A tyrosine, on a strand of the target and close to a proline and several aliphatic side chains, is the landmark of the site we are looking at. The target is an SH3b domain-containing protein from Cyanophyceae, and the binder is an 87-residue minibinder.

Here is the target sequence: MFNFNKKLTAIAFSTLIATGGTLPVVAAQAQTPAEKLCRLRPGINPVCTVLVTARVGVNIRSGPGSNYKKIGTIPYQYDVNVRVRKSSRDWVKLADAPGWIHSKHLQMAGD

Here is the starting binder: QPPVRILEVEVREVDGGRWYLVRTDRYPPALAYQRGDRFIAFRPRPASPSDEPQRPDLELAPDGRLYYRVGDDYIELTPEMRRRVRQ

This is the structural model for those sequences.
């Protein structure tokens, strides 16, 4: 069971010339908000520079979720380097220090 | 003009190191993480190139003293200032 709270593409594409076989079904996974923020592509996992856009700043959490302990704050208008992990969904990991921040409070530094 | 005044030094212990957030009377907060001899200072985005001298920073001296710096102001964050404010 895929534990993703996101749209699934119902269209399966198959191009197969086969005798007596069945195609395996490959489930598509939607991009997370963090992946969309950093415009990630397959095979690329770079450090992504983002800007804090929340005026009160963004909480730094001890894990990827609002139920994790707050361990700090990044102020408004700071650039920070982050890495995106698909398992962390909306949350991005700070690249240079411990903690996670929510992508909804961020934009790409170039935007 | 009067010297910069440090209003608050917030320290949080995380992953064997410390986050520092320093608020002053006139500049954006300064932010850094220290673990052992590794020190990572975060700086606010400058509004223009001419704002670079007015960007606050935190520096770790070789002797282990921690300083707040902006422009020509250079102020030690004393051990008393850095004592835990939050648990």
């Amino acid at each position: 069971m895929f534990n993703f709270n996101k749209k699934l593409t119902a269209i399966a594409f198959s191009t197969l010339i086969a005798t007596g076989g069945t195609l395996p079904v490959v489930a598509a996974q939607a991009q997370t908000p963090a992946e969309k923020l950093c415009r990630l592509r397959p095979g690329i996992n770079p450090v992504c520079t983002v800007l804090v856009t929340a005026r009160v700043g963004v909480n730094i959490r001890s894990g990827p979720g609002s139920n994790y302990k707050k361990i700090g704050t990044i102020p408004y208008q700071y650039d920070v380097n982050v890495r995106v992990r698909k398992s962390s969904r909306d949350w991005v990991k700070l690249a240079d220090a411990p903690g996670w921040i929510h992508s909804k409070h961020l934009q790409m530094a170039g935007d | 003009q009067p010297p910069v005044r440090i209003l608050e030094v917030e320290v949080r212990e995380v992953d064997g190191g410390r986050w520092y957030l320093v608020r002053t009377d006139r500049y954006p907060p300064a932010l850094a993480y220290q673990r052992g001899d590794r020190f990572i200072a975060f700086r606010p985005r400058p509004a223009s190139p001419s704002d670079e001298p007015q960007r606050p920073d935190l520096e770790l001296a070789p002797d282990g003293r921690l300083y707040y710096r902006v422009g020509d102001d250079y102020i030690e964050l004393t051990p008393e200032m850095r004592r835990r404010v939050r648990q």

Every structure and binding effect we discuss is predicted by computation, and none is measured in a laboratory. Each round makes one mutation in the parent sequence, meaning the best design so far.

We begin with R12L, in the binder's first strand, where the arginine sits near another positive charge, the target's K70. Is this variant worth pursuing for binding? No, it is predicted to bind worse, and R12 stays. The leucine removes the like-charge pairing and rests against target I71, so the contacts do not explain the loss.

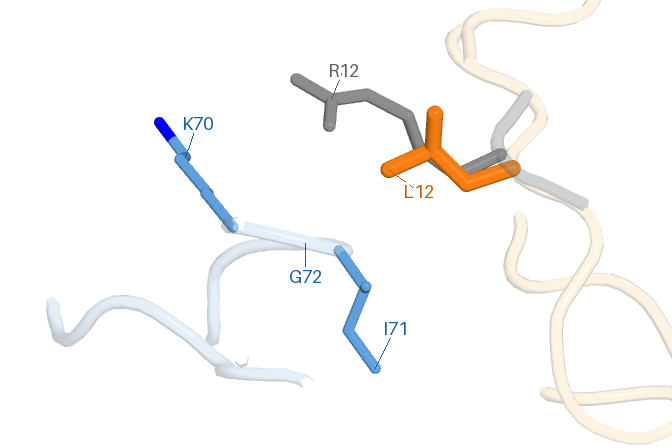
R12L is shown beside target K70, I71 and G72, with the old side chain in gray, the new one in orange and target residues in blue. Only one of the repeated predictions is pictured each time, with dashes for its possible hydrogen bonds; the description keeps to bonds found in a majority of the models.

In the third strand, binder Y33 lies against the target's A97 and P98. Does Y33V make this a better binder? No, a far worse one in the prediction, so we keep the tyrosine. The variant cannot be placed on the target with confidence. Plausibly, a short, branched side chain cannot cover the surface that the ring does.

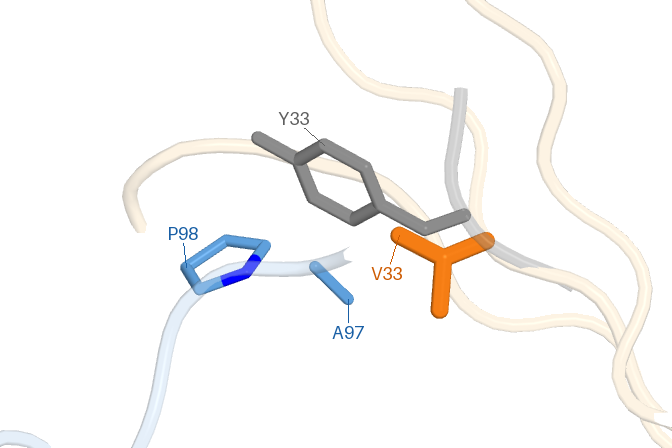
Y33V is shown with target A97 and P98.

Binder F42 reaches from a loop to the target's V80 and our landmark tyrosine, Y78. Is binding gained or reduced with F42M? Predicted binding is reduced, and the parent sequence stands. Methionine holds on to Y78 but not V80. Its flexible, unbranched chain may settle less well into this hydrophobic patch.

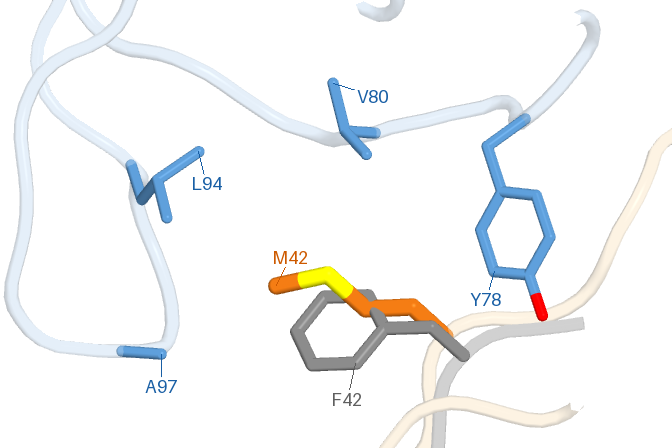
F42M is shown with target Y78, V80, L94 and A97.

Now take D73E, in the binder's seventh strand, where the aspartate has no lasting contact with the target. Could you tell me whether it improves affinity? No, computed affinity is about steady, and the mutation is not kept. Glutamate makes no lasting contact either, so the target probably has little to respond to.

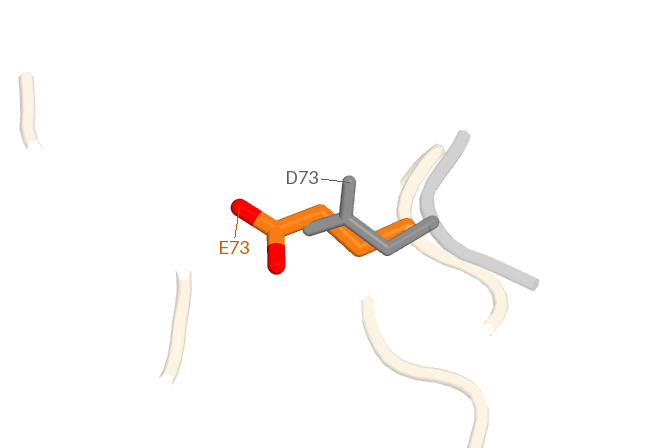
D73E is shown with no target residue near enough to be drawn.

W19Y changes a tryptophan in the binder's second strand that nestles against target I60, L94 and A97. Is this one worth pursuing? Yes, it is predicted to bind better, and it becomes the parent sequence. The tyrosine keeps I60 and A97, trades L94 for P98, and forms a hydrogen bond to the backbone of P98. Meanwhile, binder L31 shifts its packing from target Y78 to P75. The likely advantage is that tyrosine offers both a ring for the nonpolar surface and a hydroxyl for the backbone beside it.

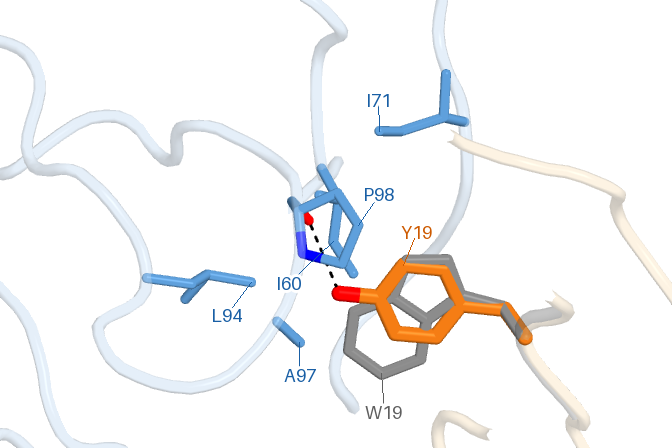
W19Y is shown with target I60, I71, L94, A97 and P98.

With Y19 in place, binder R12 is still near target K70 and also leans on I71. Does R12L make a better binder in this setting? No, the prediction is a far worse one, and we retain arginine. Leucine also touches I71, which suggests that hydrophobic contact alone cannot replace what the long, polar arginine supplies.

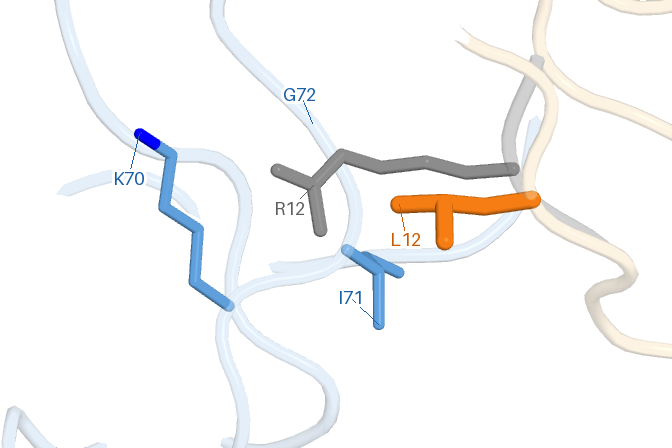
R12L is shown with target K70, I71 and G72.

Consider Y19M, at the binder tyrosine that meets target I60, A97 and P98 and bonds to the P98 backbone. Is binding gained or reduced? It is computed to fall sharply, so Y19 remains. Methionine only grazes I60 and P98, and the hydrogen bond disappears. A new backbone hydrogen bond from binder A30 to target Y78 apparently cannot make up for losing both ring and hydroxyl.

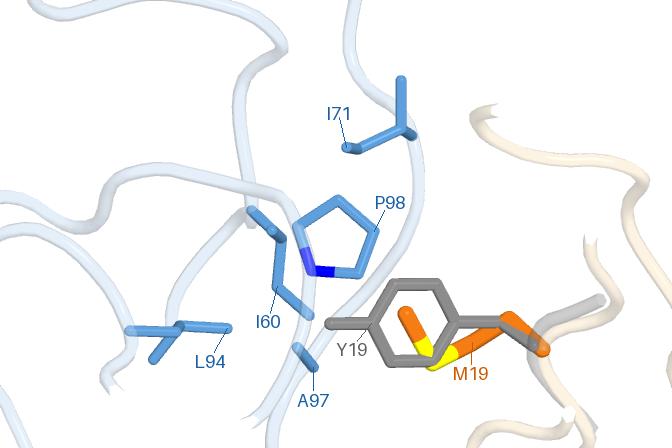
Y19M is shown with target I60, I71, L94, A97 and P98.

Back in the first strand, binder V14 sits against target I71 and P98. Would you say that V14A improves affinity? Yes, predicted affinity improves, and A14 joins Y19 in the parent sequence. Alanine touches the same residues, while new packing appears elsewhere: binder R12 with target K70, binder Y19 with target I71, and binder L21 with target P75. Perhaps removing valine's branch, right next to the backbone, lets the neighboring side chains settle closer.

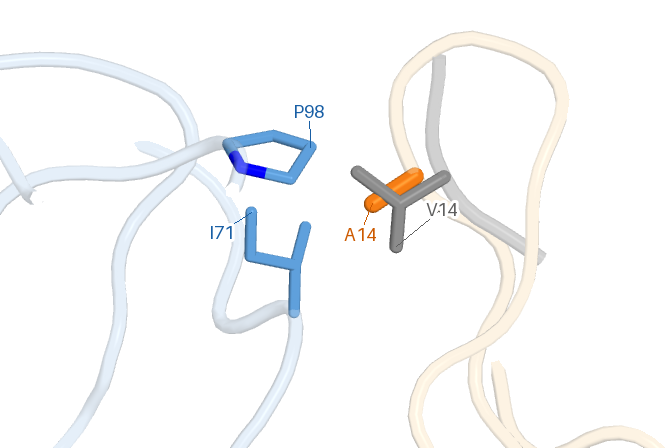
V14A is shown with target I71 and P98.

A14K replaces that alanine, still against target I71 and P98, with lysine. Is the variant worth pursuing for binding? No, it is expected to bind far worse, and alanine stays. Lysine reaches the same residues, so the identity of its partners does not explain the drop. Its charge may be poorly tolerated on this nonpolar surface, with binder R12 and target K70 in the vicinity.

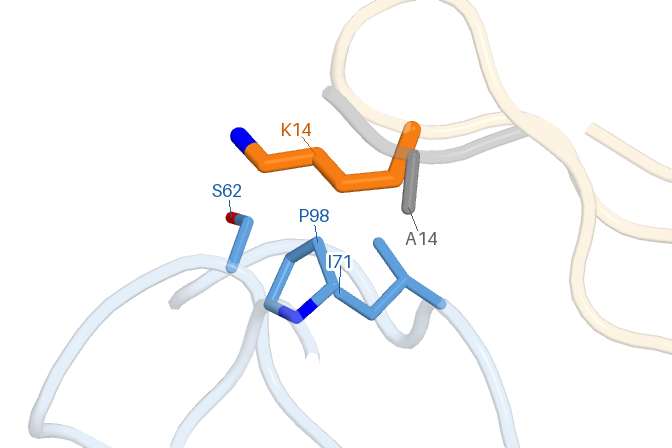
A14K is shown with target S62, I71 and P98.

Return to binder Y33, whose ring covers target A97 and P98. Does Y33I give us a better binder? No, the modelled binder is much worse, and the mutation is dropped. As with valine, no reliable bound arrangement emerges. Isoleucine is larger and thoroughly hydrophobic, so the missing feature is probably the reach or flatness of a ring.

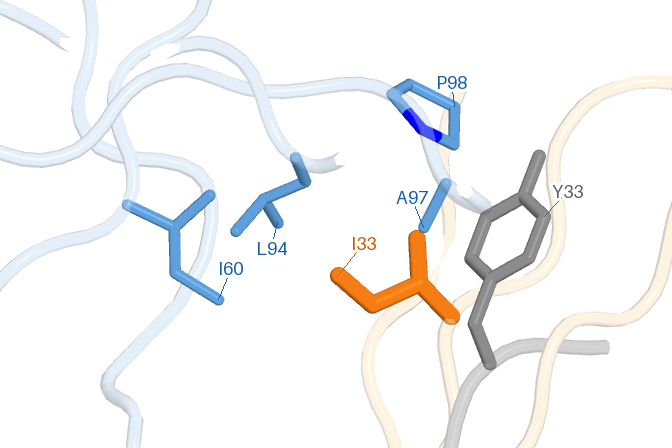
Y33I is shown with target I60, L94, A97 and P98.

In the current parent sequence, R12 lies along target K70 and I71 and hydrogen bonds to the K70 backbone, despite the neighboring like charge. Is binding gained or reduced with R12V? It is greatly reduced in the prediction, so arginine remains. Valine keeps only the contact with I71. We can infer that arginine's packing and hydrogen bond outweigh any repulsion from the lysine.

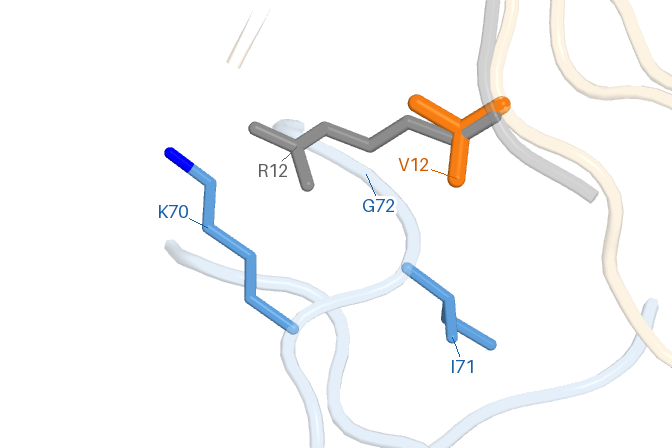
R12V is shown with target K70, I71 and G72.

Y33F takes the hydroxyl off the binder ring that rests on target A97 and P98. Can anyone tell me whether affinity improves? No, computed affinity is roughly steady, and the parent sequence keeps tyrosine. Phenylalanine preserves both contacts. Set beside valine and isoleucine, it suggests that the ring does the work here and the hydroxyl is dispensable.

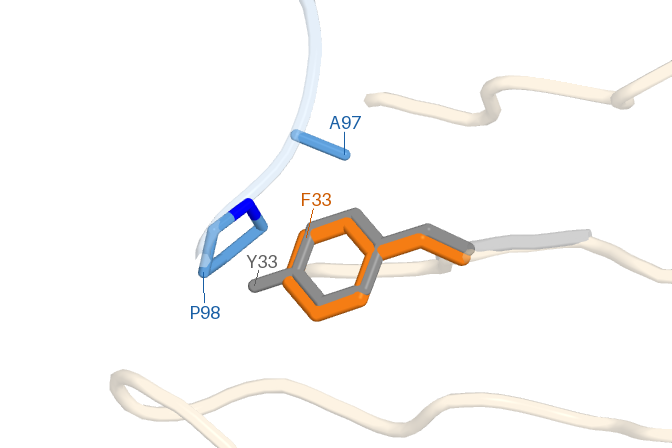
Y33F is shown with target A97 and P98.

Binder F42 now touches target A97 as well as Y78 and V80. Is F42L worth pursuing? Not for binding, which is predicted to be about unchanged, so F42 stays. Leucine retains only Y78. Elsewhere, binder L31 gains packing and a backbone hydrogen bond with Y78, while binder R45 loses its packing and hydrogen bond with target A109. These shifts may offset each other. Since leucine also gives up V80, losing that contact is unlikely to be the whole explanation for the methionine result.

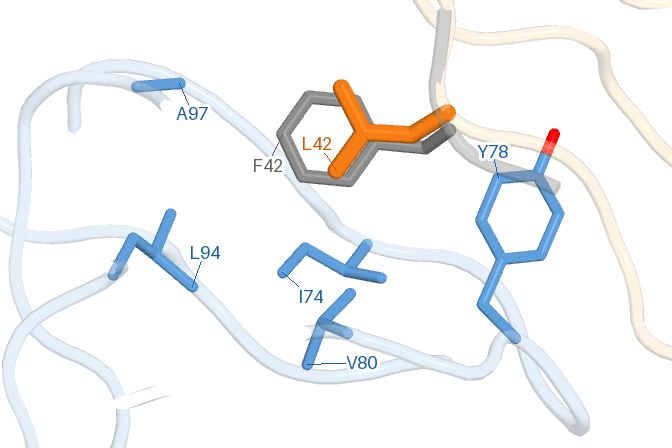
F42L is shown with target I74, Y78, V80, L94 and A97.

In the third strand, binder A30 just brushes target Y78. Does A30G make this a better binder? No, it is much the same in the prediction, and we keep alanine. Glycine is in equally faint contact with Y78, so the methyl group seems to contribute little.

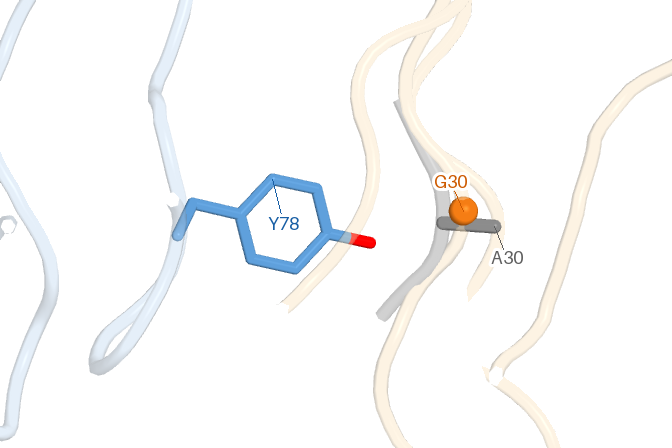
A30G is shown with target Y78.

F42K puts lysine in the binder loop where phenylalanine meets target Y78, V80 and A97. Is binding gained or reduced? Predicted binding is heavily reduced, and the parent sequence stands. The variant has no dependable placement on the target, so we cannot read new contacts from it. The likely cost is burying a charge among nonpolar side chains.

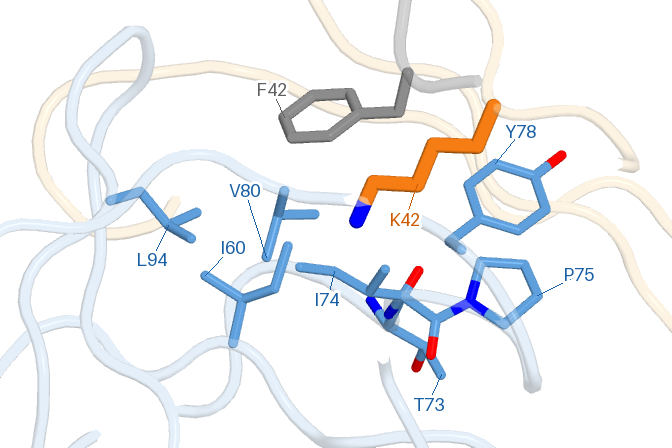
F42K is laid onto the earlier design's pose, with target residues including I74, Y78, V80 and L94.

A14Y brings an aromatic ring to the binder's first strand, where alanine rests on target I71 and P98. Could you tell me whether it improves affinity? No, predicted affinity holds about level, and we keep alanine. Tyrosine maintains both contacts and also reaches target S62. Since a side chain this large is tolerated, the trouble with lysine here is more likely its charge than its size.

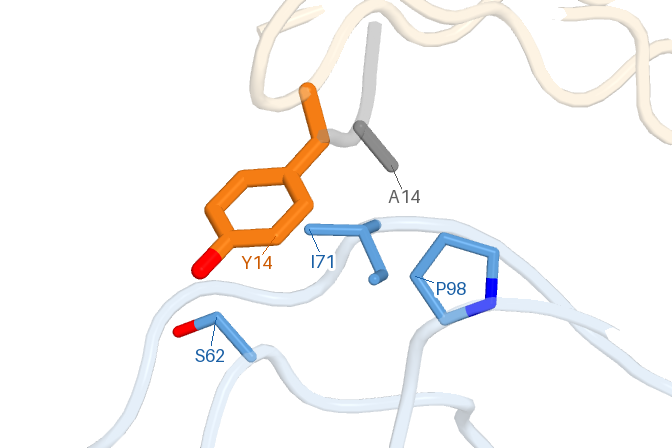
A14Y is shown with target S62, I71 and P98.

P56, in a binder loop, makes glancing contact with target Y78. Is the P56M variant worth pursuing? Not for binding, which is modelled as about unchanged, so proline stays. Methionine likewise only skims Y78, and binder R45 loses its hydrogen bond to the backbone of target A109. Position 56 probably lies too near the edge of the interface for the longer side chain to help.

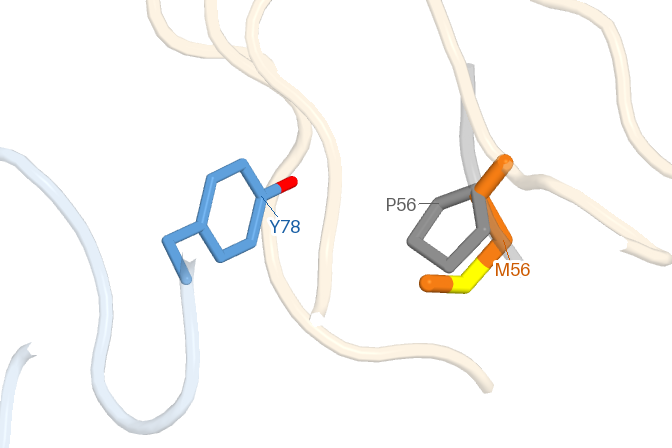
P56M is shown with target Y78.

The best design overall carries W19Y and V14A. It is predicted to bind far better than the starting binder, and its interface is modelled with confidence.

Here is its sequence: QPPVRILEVEVREADGGRYYLVRTDRYPPALAYQRGDRFIAFRPRPASPSDEPQRPDLELAPDGRLYYRVGDDYIELTPEMRRRVRQ

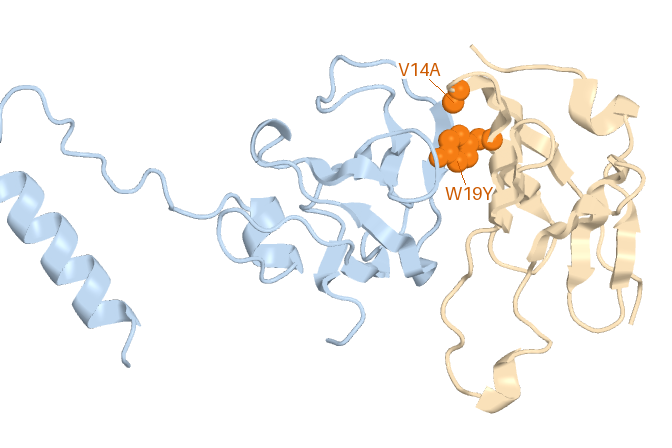
The whole final complex is shown with the target in pale blue, the binder in pale orange, and the side chains changed by V14A and W19Y as orange spheres.

So what does this target want from a binder? The predictions favor two aromatic rings on the nonpolar surface around target A97 and P98. At binder position 19, tyrosine does best of the residues tried, probably because it both packs and bonds to the P98 backbone. At position 33, tyrosine and phenylalanine serve about equally. Against target Y78, binder position 42 favors phenylalanine or leucine over methionine. Position 12 favors arginine, even beside the positive charge of target K70, and position 14 prefers alanine to valine while also accepting tyrosine.

Other binder residues support the modelled interface, though no round tests them. L21, P29 and L31 gather around target P75, R43 makes a backbone hydrogen bond with target D79, and R45 forms a salt bridge with that same aspartate. The mutations tried at binder positions 30, 56 and 73, which have little or no target contact, make little difference.

And what should we avoid? The predictions weigh against replacing the ring with methionine at binder position 19, or with valine or isoleucine at 33. They also disfavor leucine or valine in place of R12, and lysine at 14 or 42, where its charge would face largely nonpolar parts of the target.